# Editing a minibinder against a sulfatase-modifying factor enzyme-like protein

The target is a sulfatase-modifying factor enzyme-like domain-containing protein from Betaproteobacteria.

Target sequence: MRLIDPDVQAYVDSAVPFCVKPLRGGRERPIRVARTLLTCSLAAAVLNEMGAMPETESAYVFVNVHNPARTLHCTGVMHRWACRPDRASHPAWGINWAGAALICRFLGARLPRADEWVAFASNNDPRRVYPWGNDPPSDALANFGEHVGSTTPVGHFPASDLGLCDLAGNLDEWCGDTDTRNPFERVVKGGAWSKDAHHLAIASHRSKWARLGTTTIGLRPVWDD

Starting binder: ADRFVNLFYKEMKDFFEEIFSDSFKNNPILKQIFEEKFDEQFEKFKKLVSEGKVDPNDPRELRRYFFILFYEILEEAEKEYLRRERKR

Predicted structure:
């Protein structure tokens, strides 16, 4: 991998080794999991390295630049992606599923499958309700239910026993799986800052229209080992 | 001469198969449409290369066109699928 930006390279290098144990037995599958959601500053850096120019139709179809609250934007004569400085370490939102898949591809990564997400969120323990265990969600454990009122910097809340941050709350996370009833929807996991506590359960399963870049969905790349 | 274009074709095709395999399992019409639009858009790309408008030896141009073709194939396939669904 020939990444120029050292912060992007550090993000990739910090990924957590994890071995997915299939629920029904079978071969374990080694992957590496990003410690955090992709941040706004890292998303901007990757988009610039990809040559995702805002004036081409393809660039702004993948990133919602029309939301007035947006944290990612393109500036200046050079047409460079940037983020709000006060949101640099917050998770990036407004990237639709296709944009998330392309960003992952550039990083040599992919989006997790939903069963992989469940595996690393639970540390392969099917009895675990939440990434921290079975205690009910609280304001000390996750960003949900609007108790903060916005995203928080990645890693503000306690990490899981694997060192993975924000698996519950902050932003929902795109998965690679489609909804079998609707081929244009993709699975999202984890819940978000504005979602009720029941969305934080590892087993919670929802899907969203893949073309939408919403305020509540980000991405967590995984790498095959 | 054609090695770079063939490698790019394989990389794009593998990426599409990876991310859309679930979508295709229960929807052979969608799979057929995606394959048709993929081939159509890739032929347009090959024409641009033959006309000297795209340099297949420049990694930055290939990365840009990976992005462009992925978007174009998605848009054309979704539009065609929805068009056929309205006629049923």
């Amino acid at each position: 991998m020939r990444l120029i930006d050292p912060d992007v390279q550090a993000y990739v290098d910090s990924a957590v080794p994890f071995c997915v144990k299939p629920l029904r037995g079978g071969r374990e599958r080694p992957i590496r999991v990003a410690r955090t959601l992709l941040t706004c500053s890292l998303a901007a850096a990757v988009l610039n390295e990809m040559g995702a120019m805002p004036e081409t139709e393809s660039a702004y179809v993948f990133v919602n630049v029309h939301n007035p609250a947006r944290t990612l934007h393109c500036t200046g004569v050079m047409h460079r992606w940037a983020c709000r400085p006060d949101r640099a370490s917050h998770p990036a939102w407004g990237i639709n599923w296709a944009g998330a898949a392309l960003i992952c591809r550039f990083l040599g990564a992919r989006l997790p499958r939903a069963d992989e997400w469940v595996a690393f969120a639970s540390n392969n323990d099917p009895r675990r309700v939440y990434p921290w265990g079975n205690d009910p969600p609280s304001d000390a454990l996750a960003n949900f239910g609007e108790h903060v009122g916005s995203t928080t910097p990645v890693g503000h809340f306690p990490a899981s026993d694997l060192g993975l941050c924000d698996l519950a709350g902050n932003l929902d996370e795109w998965c690679g799986d489609t909804d079998t009833r609707n081929p244009f929807e993709r699975v999202v996991k984890g819940g978000a800052w504005s979602k009720d506590a029941h969305h934080l359960a590892i087993a919670s399963h929802r899907s969203k229209w893949a073309r939408l870049g919403t305020t509540t969905i980000g991405l967590r790349p995984v790498w095959d080992d | 001469a054609d090695r770079f274009v063939n490698l790019f074709y394989k990389e794009m095709k593998d990426f599409f198969e990876e991310i859309f395999s679930d979508s295709f399992k229960n929807n052979p019409i969608l799979k057929q449409i995606f394959e048709e639009k993929f081939d159509e858009q890739f032929e347009k790309f090959k024409k641009l290369v033959s006309e000297g408008k795209v340099d297949p030896n420049d990694p930055r141009e290939l990365r840009r066109y990976f992005f462009i073709l992925f978007y174009e194939i998605l848009e054309e396939a979704e539009k065609e699928y929805l068009r056929r669904e309205r006629k049923r």

All structures and binding outcomes here are computed, and none has been measured.

## The binder's third helix

Round 1. I need a binder at least as good as the starting design, our first baseline. Does E78→D clear that bar?

Prediction: yes, it roughly matches it. The binder's E78 rests against the target's F184 and forms a salt bridge with R211. Aspartate is one carbon shorter but carries the same charge, and it keeps both interactions. With no clear gain, the baseline stays.

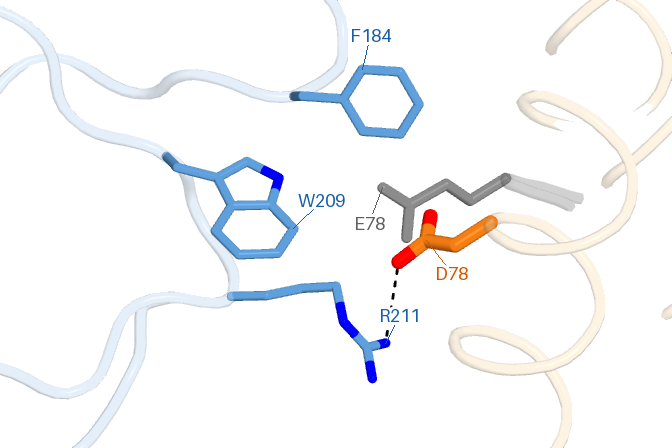
E78→D beside the target's F184, W209 and R211, with the old side chain gray, the new one orange and target residues blue. These views use one predicted model apiece and draw its polar contacts as dashes; the text goes by what most predictions agree on, which may be fewer bonds.

Round 2. Will the target be bound less tightly after F67→T?

Prediction: no, more tightly. The binder's phenylalanine lies against the target's M50, A52, S58, F62 and L102, while threonine touches only F62. Lost contacts don't explain a gain, though the ring may be too bulky for the helix to settle comfortably here. T67 enters the baseline.

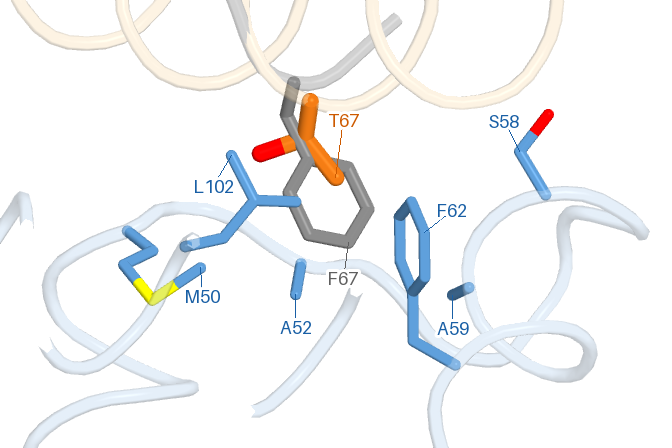
F67→T among the target's M50, A52, S58, F62 and L102.

## The target's loop around P183

Round 3. In which direction does S23→H push binding?

Prediction: downward. In the binder's first helix, S23 only grazes the target's T178 and R186. Histidine reaches further, hydrogen bonding to T178 and leaning on P183. Elsewhere, though, the binder's F20 loses the target's W97, and its F70 loses F62. Those hydrophobic contacts may be worth more than the new ones, and the edit is dropped.

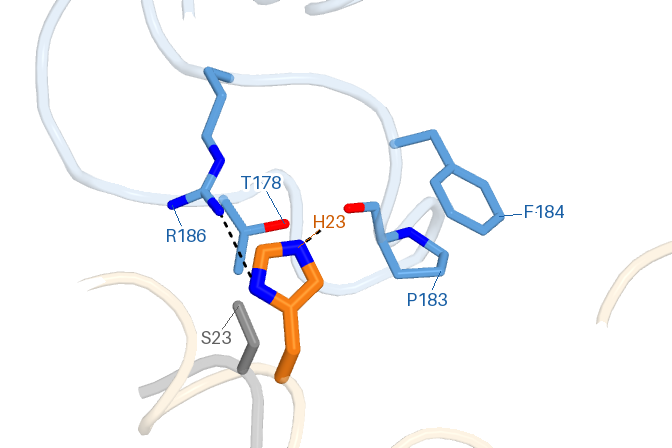
S23→H near the target's T178, P183, F184 and R186.

## Along the helical interface

Round 4. Does a variant with R60→Y, T67→F and L82→W at least equal the baseline?

Prediction: no, it falls short. All three aromatics find partners on the target: Y60 meets M53, F67 regains M50, A52 and L102, and W82 adds N182 to the existing F184 contact. Meanwhile the binder's E75 loses its salt bridge to the target's R211, and its F66 leaves R105, although its E18 now pairs with that arginine. Restoring F67 is a plausible cause given round 2, but the edits can't be separated. None is kept.

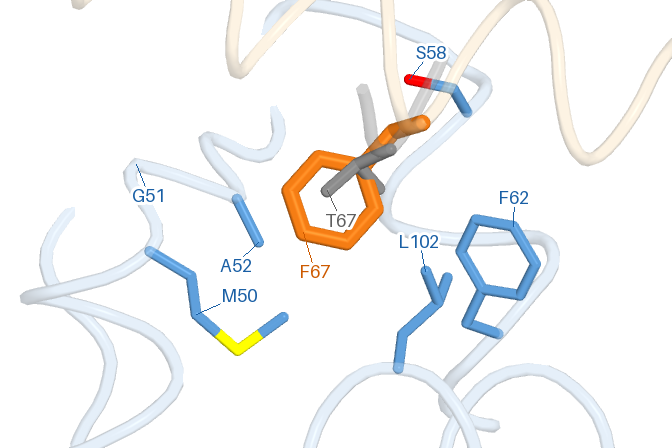
T67→F beside the target's M50, A52, F62 and L102.

Round 5. Will the target be held less tightly after S23→T, F70→K and E78→V?

Prediction: yes, far less tightly. The model cannot place this binder reliably, so only the old contacts offer clues. The binder's F70 sits against the target's F62, A98 and L102, a greasy patch where lysine's charge would probably be costly. Valine at 78 also cannot form the salt bridge to the target's R211. Either could matter, as could T23, and the baseline is unchanged.

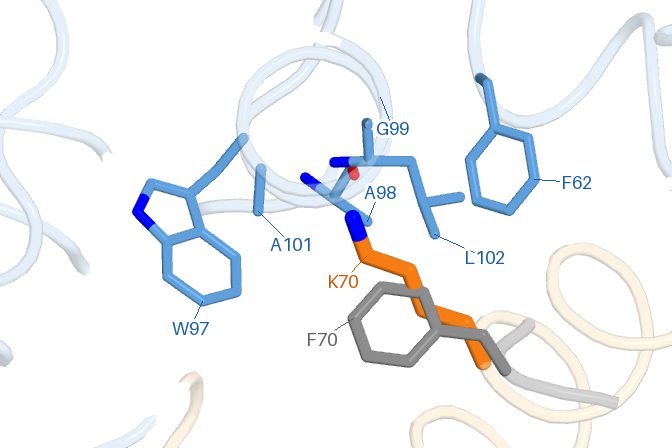
F70→K laid onto the baseline's pose, near the target's F62, W97, A98 and L102.

Round 6. Which way do F15→V, I68→H and Y81→F move binding?

Prediction: sharply downward, with no trustworthy bound structure. The binder's F15 covers the target's A101, L102 and R105, which valine is probably too short to span. Histidine brings a polar ring to position 68, near the target's S58, and phenylalanine removes the hydroxyl from the ring lying on its P183 and F184. The blame can't be assigned, and all three are discarded.

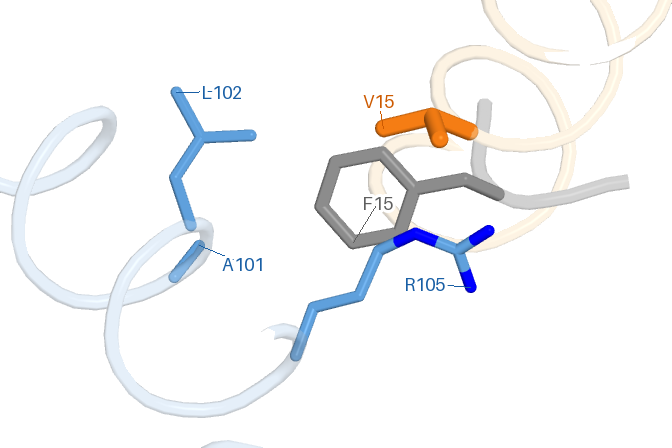
F15→V facing the target's A101, L102 and R105.

Round 7. Can T67→S, F70→Y and E76→D together meet the baseline?

Prediction: no, they fall far short, and the binder's placement is again uncertain. Serine removes a methyl group beside the target's F62, while tyrosine adds a hydroxyl facing its F62, A98 and L102. The binder's E76 has no regular partner on the target. Making a hydrophobic face more polar is a reasonable suspect, but this round isolates nothing, and no edit is kept.

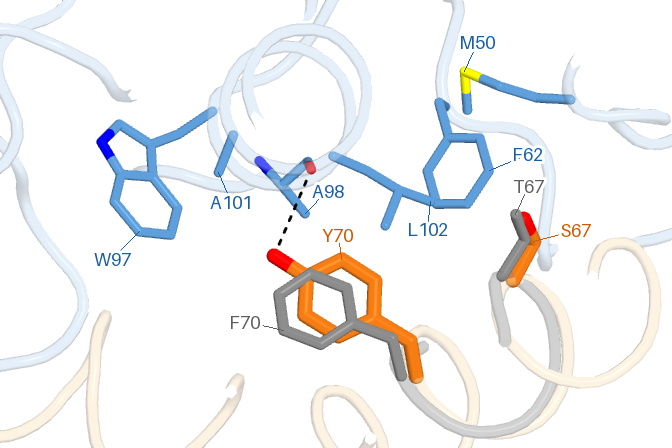
F70→Y and T67→S near the target's M50, F62, A98 and L102.

## The ends of the third helix

Round 8. Will the target be bound less tightly after R60→G?

Prediction: no, about equally tightly. Neither arginine nor glycine at this binder position makes a lasting contact with the target, which probably explains the tolerance. The binder's F70 slips off the target's F62 at no evident cost, so that loss alone is a weak explanation for round 3. The baseline keeps R60.

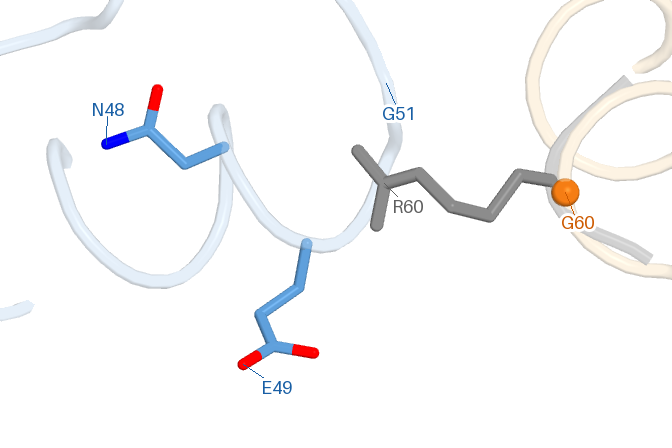
R60→G near the target's N48, E49 and G51.

Round 9. In which direction does Y81→L push binding?

Prediction: downward. The binder's tyrosine lies across the target's P183 and F184, whereas leucine reaches only F184. The binder's F70 also loses the target's F62 again. Aromatic rings stack well on proline, so the missing P183 contact is the likelier cause. Y81 stays.

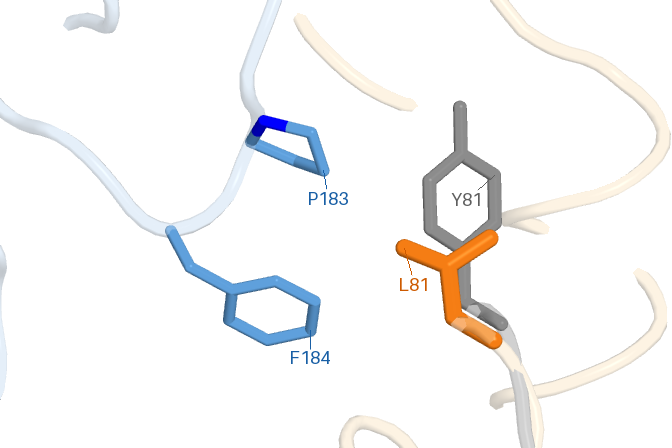
Y81→L against the target's P183 and F184.

## Around the target's F184 and R211

Round 10. I want to do at least as well as the baseline. Do S23→H, L74→F and L82→K manage that?

Prediction: yes, and they surpass it. The binder's L74 barely reaches the target's A98, but phenylalanine fills the space among W97, F184, A210 and R211. H23 again engages the target's T178 and P183, while K82 gives up leucine's contact with F184 and just brushes W209.

The whole binder shifts, moving its F20 from the target's W97 and R186 onto P183 and F184, and bringing its F34 against F184. Since H23 alone was unfavorable, F74 is a tempting explanation, but K82 or the new pose could contribute. All three edits join the baseline.

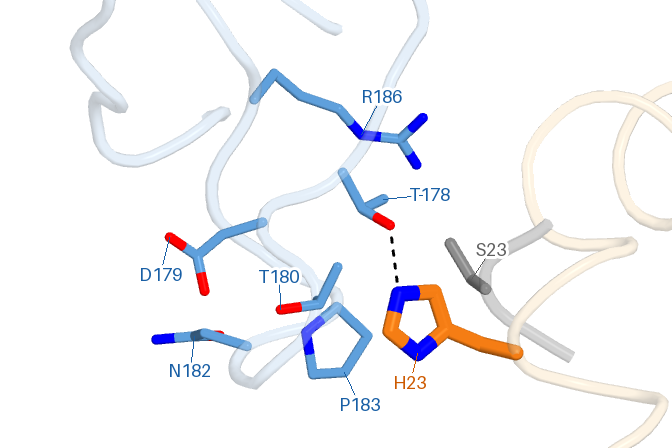
S23→H beside the target's T178, P183 and R186.

Round 11. Will the binder grip less tightly after F20→Y, Y65→Q and T67→S?

Prediction: yes, much less tightly. The binder's Y20 hydrogen bonds to the backbone of the target's P183 and touches T178, but leaves F184. S67 still meets the target's F62, and position 65 stays clear of the target either way. Further off, the binder's F74 loses the target's W97, and its E78 loses W209. New hydrogen bonds, including one from the binder's H23 to the target's D179 backbone, apparently fail to repay the lost packing. The baseline stands.

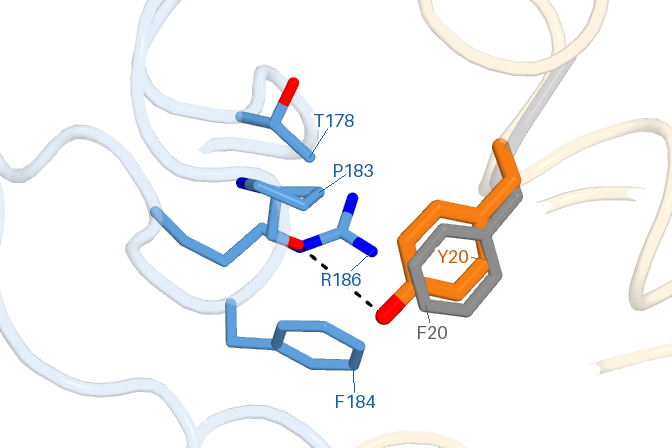
F20→Y near the target's T178, P183, F184 and R186.

Round 12. Where do A77→V, E78→D and K79→D take binding?

Prediction: upward. Valine at binder position 77 packs against the target's F184, which alanine hardly reaches. D78 keeps the salt bridge to R211 and the hydrogen bond to W209. Position 79 changes from an unpartnered positive charge to a negative one that also pairs with R211. The binder's F34 loses the target's F184, but closer packing and complementary charge plausibly outweigh that. E78→D was neutral on the starting design, which points toward the other two edits without proving it. All three are carried forward.

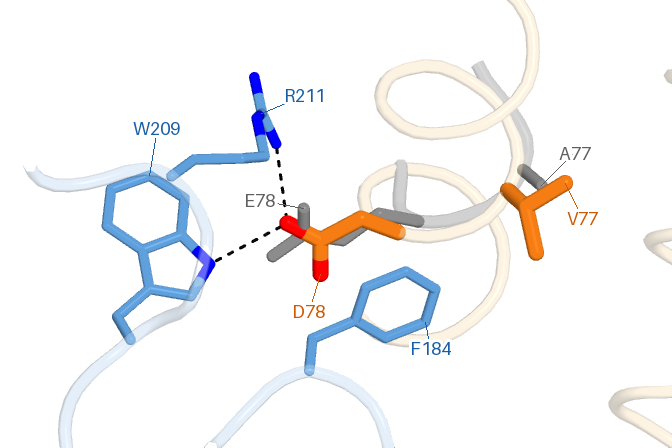
E78→D and A77→V beside the target's F184, W209 and R211.

## Around the target's W97 and A98

Round 13. Is the I19→S variant at least as good as the baseline?

Prediction: no, it falls far short, with no dependable pose. The binder's I19 packs against the target's W97, and its backbone hydrogen bonds to R186. Serine has the same backbone atoms but little hydrophobic surface, so the side chain's packing is probably what matters. I19 stays.

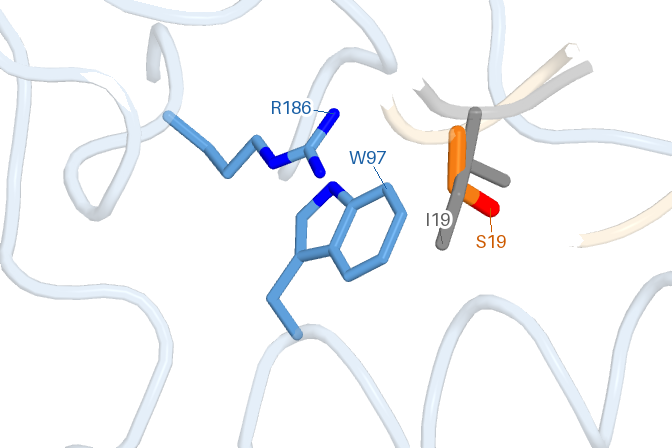
I19→S next to the target's W97 and R186.

Round 14. Will the target be bound less tightly after I19→L, Y71→A and F74→G?

Prediction: yes, far less tightly, and no convincing complex emerges. The binder's Y71 covers the target's V61, F62 and A98, and its F74 spans W97, A98, F184, A210 and R211. Removing both rings probably hollows out the interface, and glycine may also loosen the helix. Leucine at 19 can't be judged in this company. None of the edits is kept.

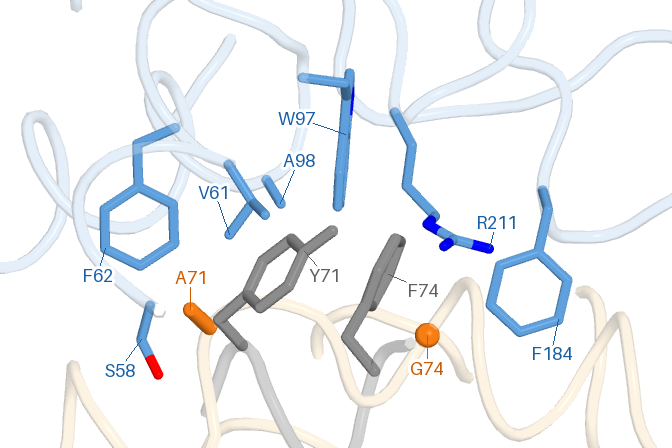
Y71→A and F74→G laid onto the baseline's pose, near the target's V61, F62, W97, A98, F184 and R211.

Round 15. In which direction does F70→Y push binding?

Prediction: steeply downward, with no reliable placement on the target. The binder's F70 nestles against the target's A98 and L102, and the only change is an added hydroxyl. That group probably lacks room or a hydrogen-bonding partner. The result fits the losses in rounds 5 and 7, which also put polar groups here. F70 stays.

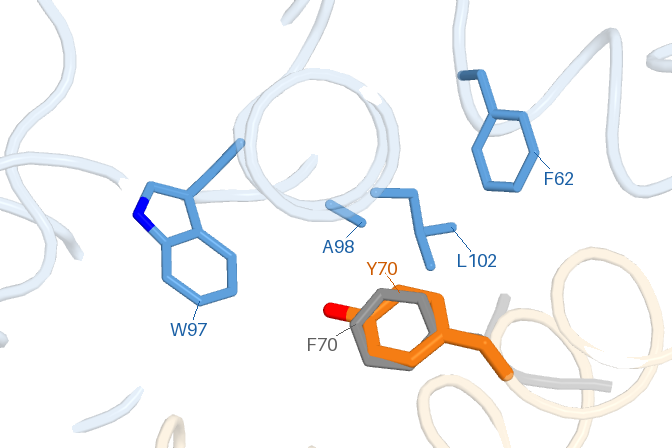
F70→Y among the target's F62, W97, A98 and L102.

## What this target wants

The best design comes from round 12 and carries S23→H, F67→T, L74→F, A77→V, E78→D, K79→D and L82→K. It is predicted to bind far better than the starting design, with a confidently modelled interface.

Best binder: ADRFVNLFYKEMKDFFEEIFSDHFKNNPILKQIFEEKFDEQFEKFKKLVSEGKVDPNDPRELRRYFTILFYEIFEEVDDEYKRRERKR

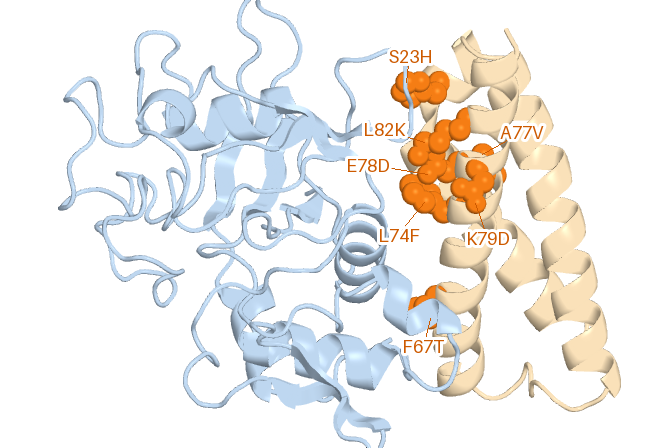
The final complex, with the target pale blue, the binder pale orange and side chains that differ from the start as orange spheres.

The predictions favor a hydrophobic center: the binder's I19 against the target's W97, F70 against A98 and L102, and an aromatic Y81 across P183 and F184. They also favor threonine over phenylalanine at binder position 67. The binder's F15, F20, Y71, F74 and V77 extend the packing, though they were only changed alongside other edits.

At the rim, the favored design offers acidic side chains at binder positions 75, 78 and 79 to the target's R211. Its E11, R63 and R64 pair with the target's R105, E49 and E55, respectively. Binder position 60 appears to need no side chain.

The predictions argue against polar groups at binder positions 19 and 70, and against trading the ring at 81 for leucine. They also discourage adding contacts for their own sake: histidine at 23 gains contacts yet fares worse alone, and appears in an improved design only with other edits and a shifted pose.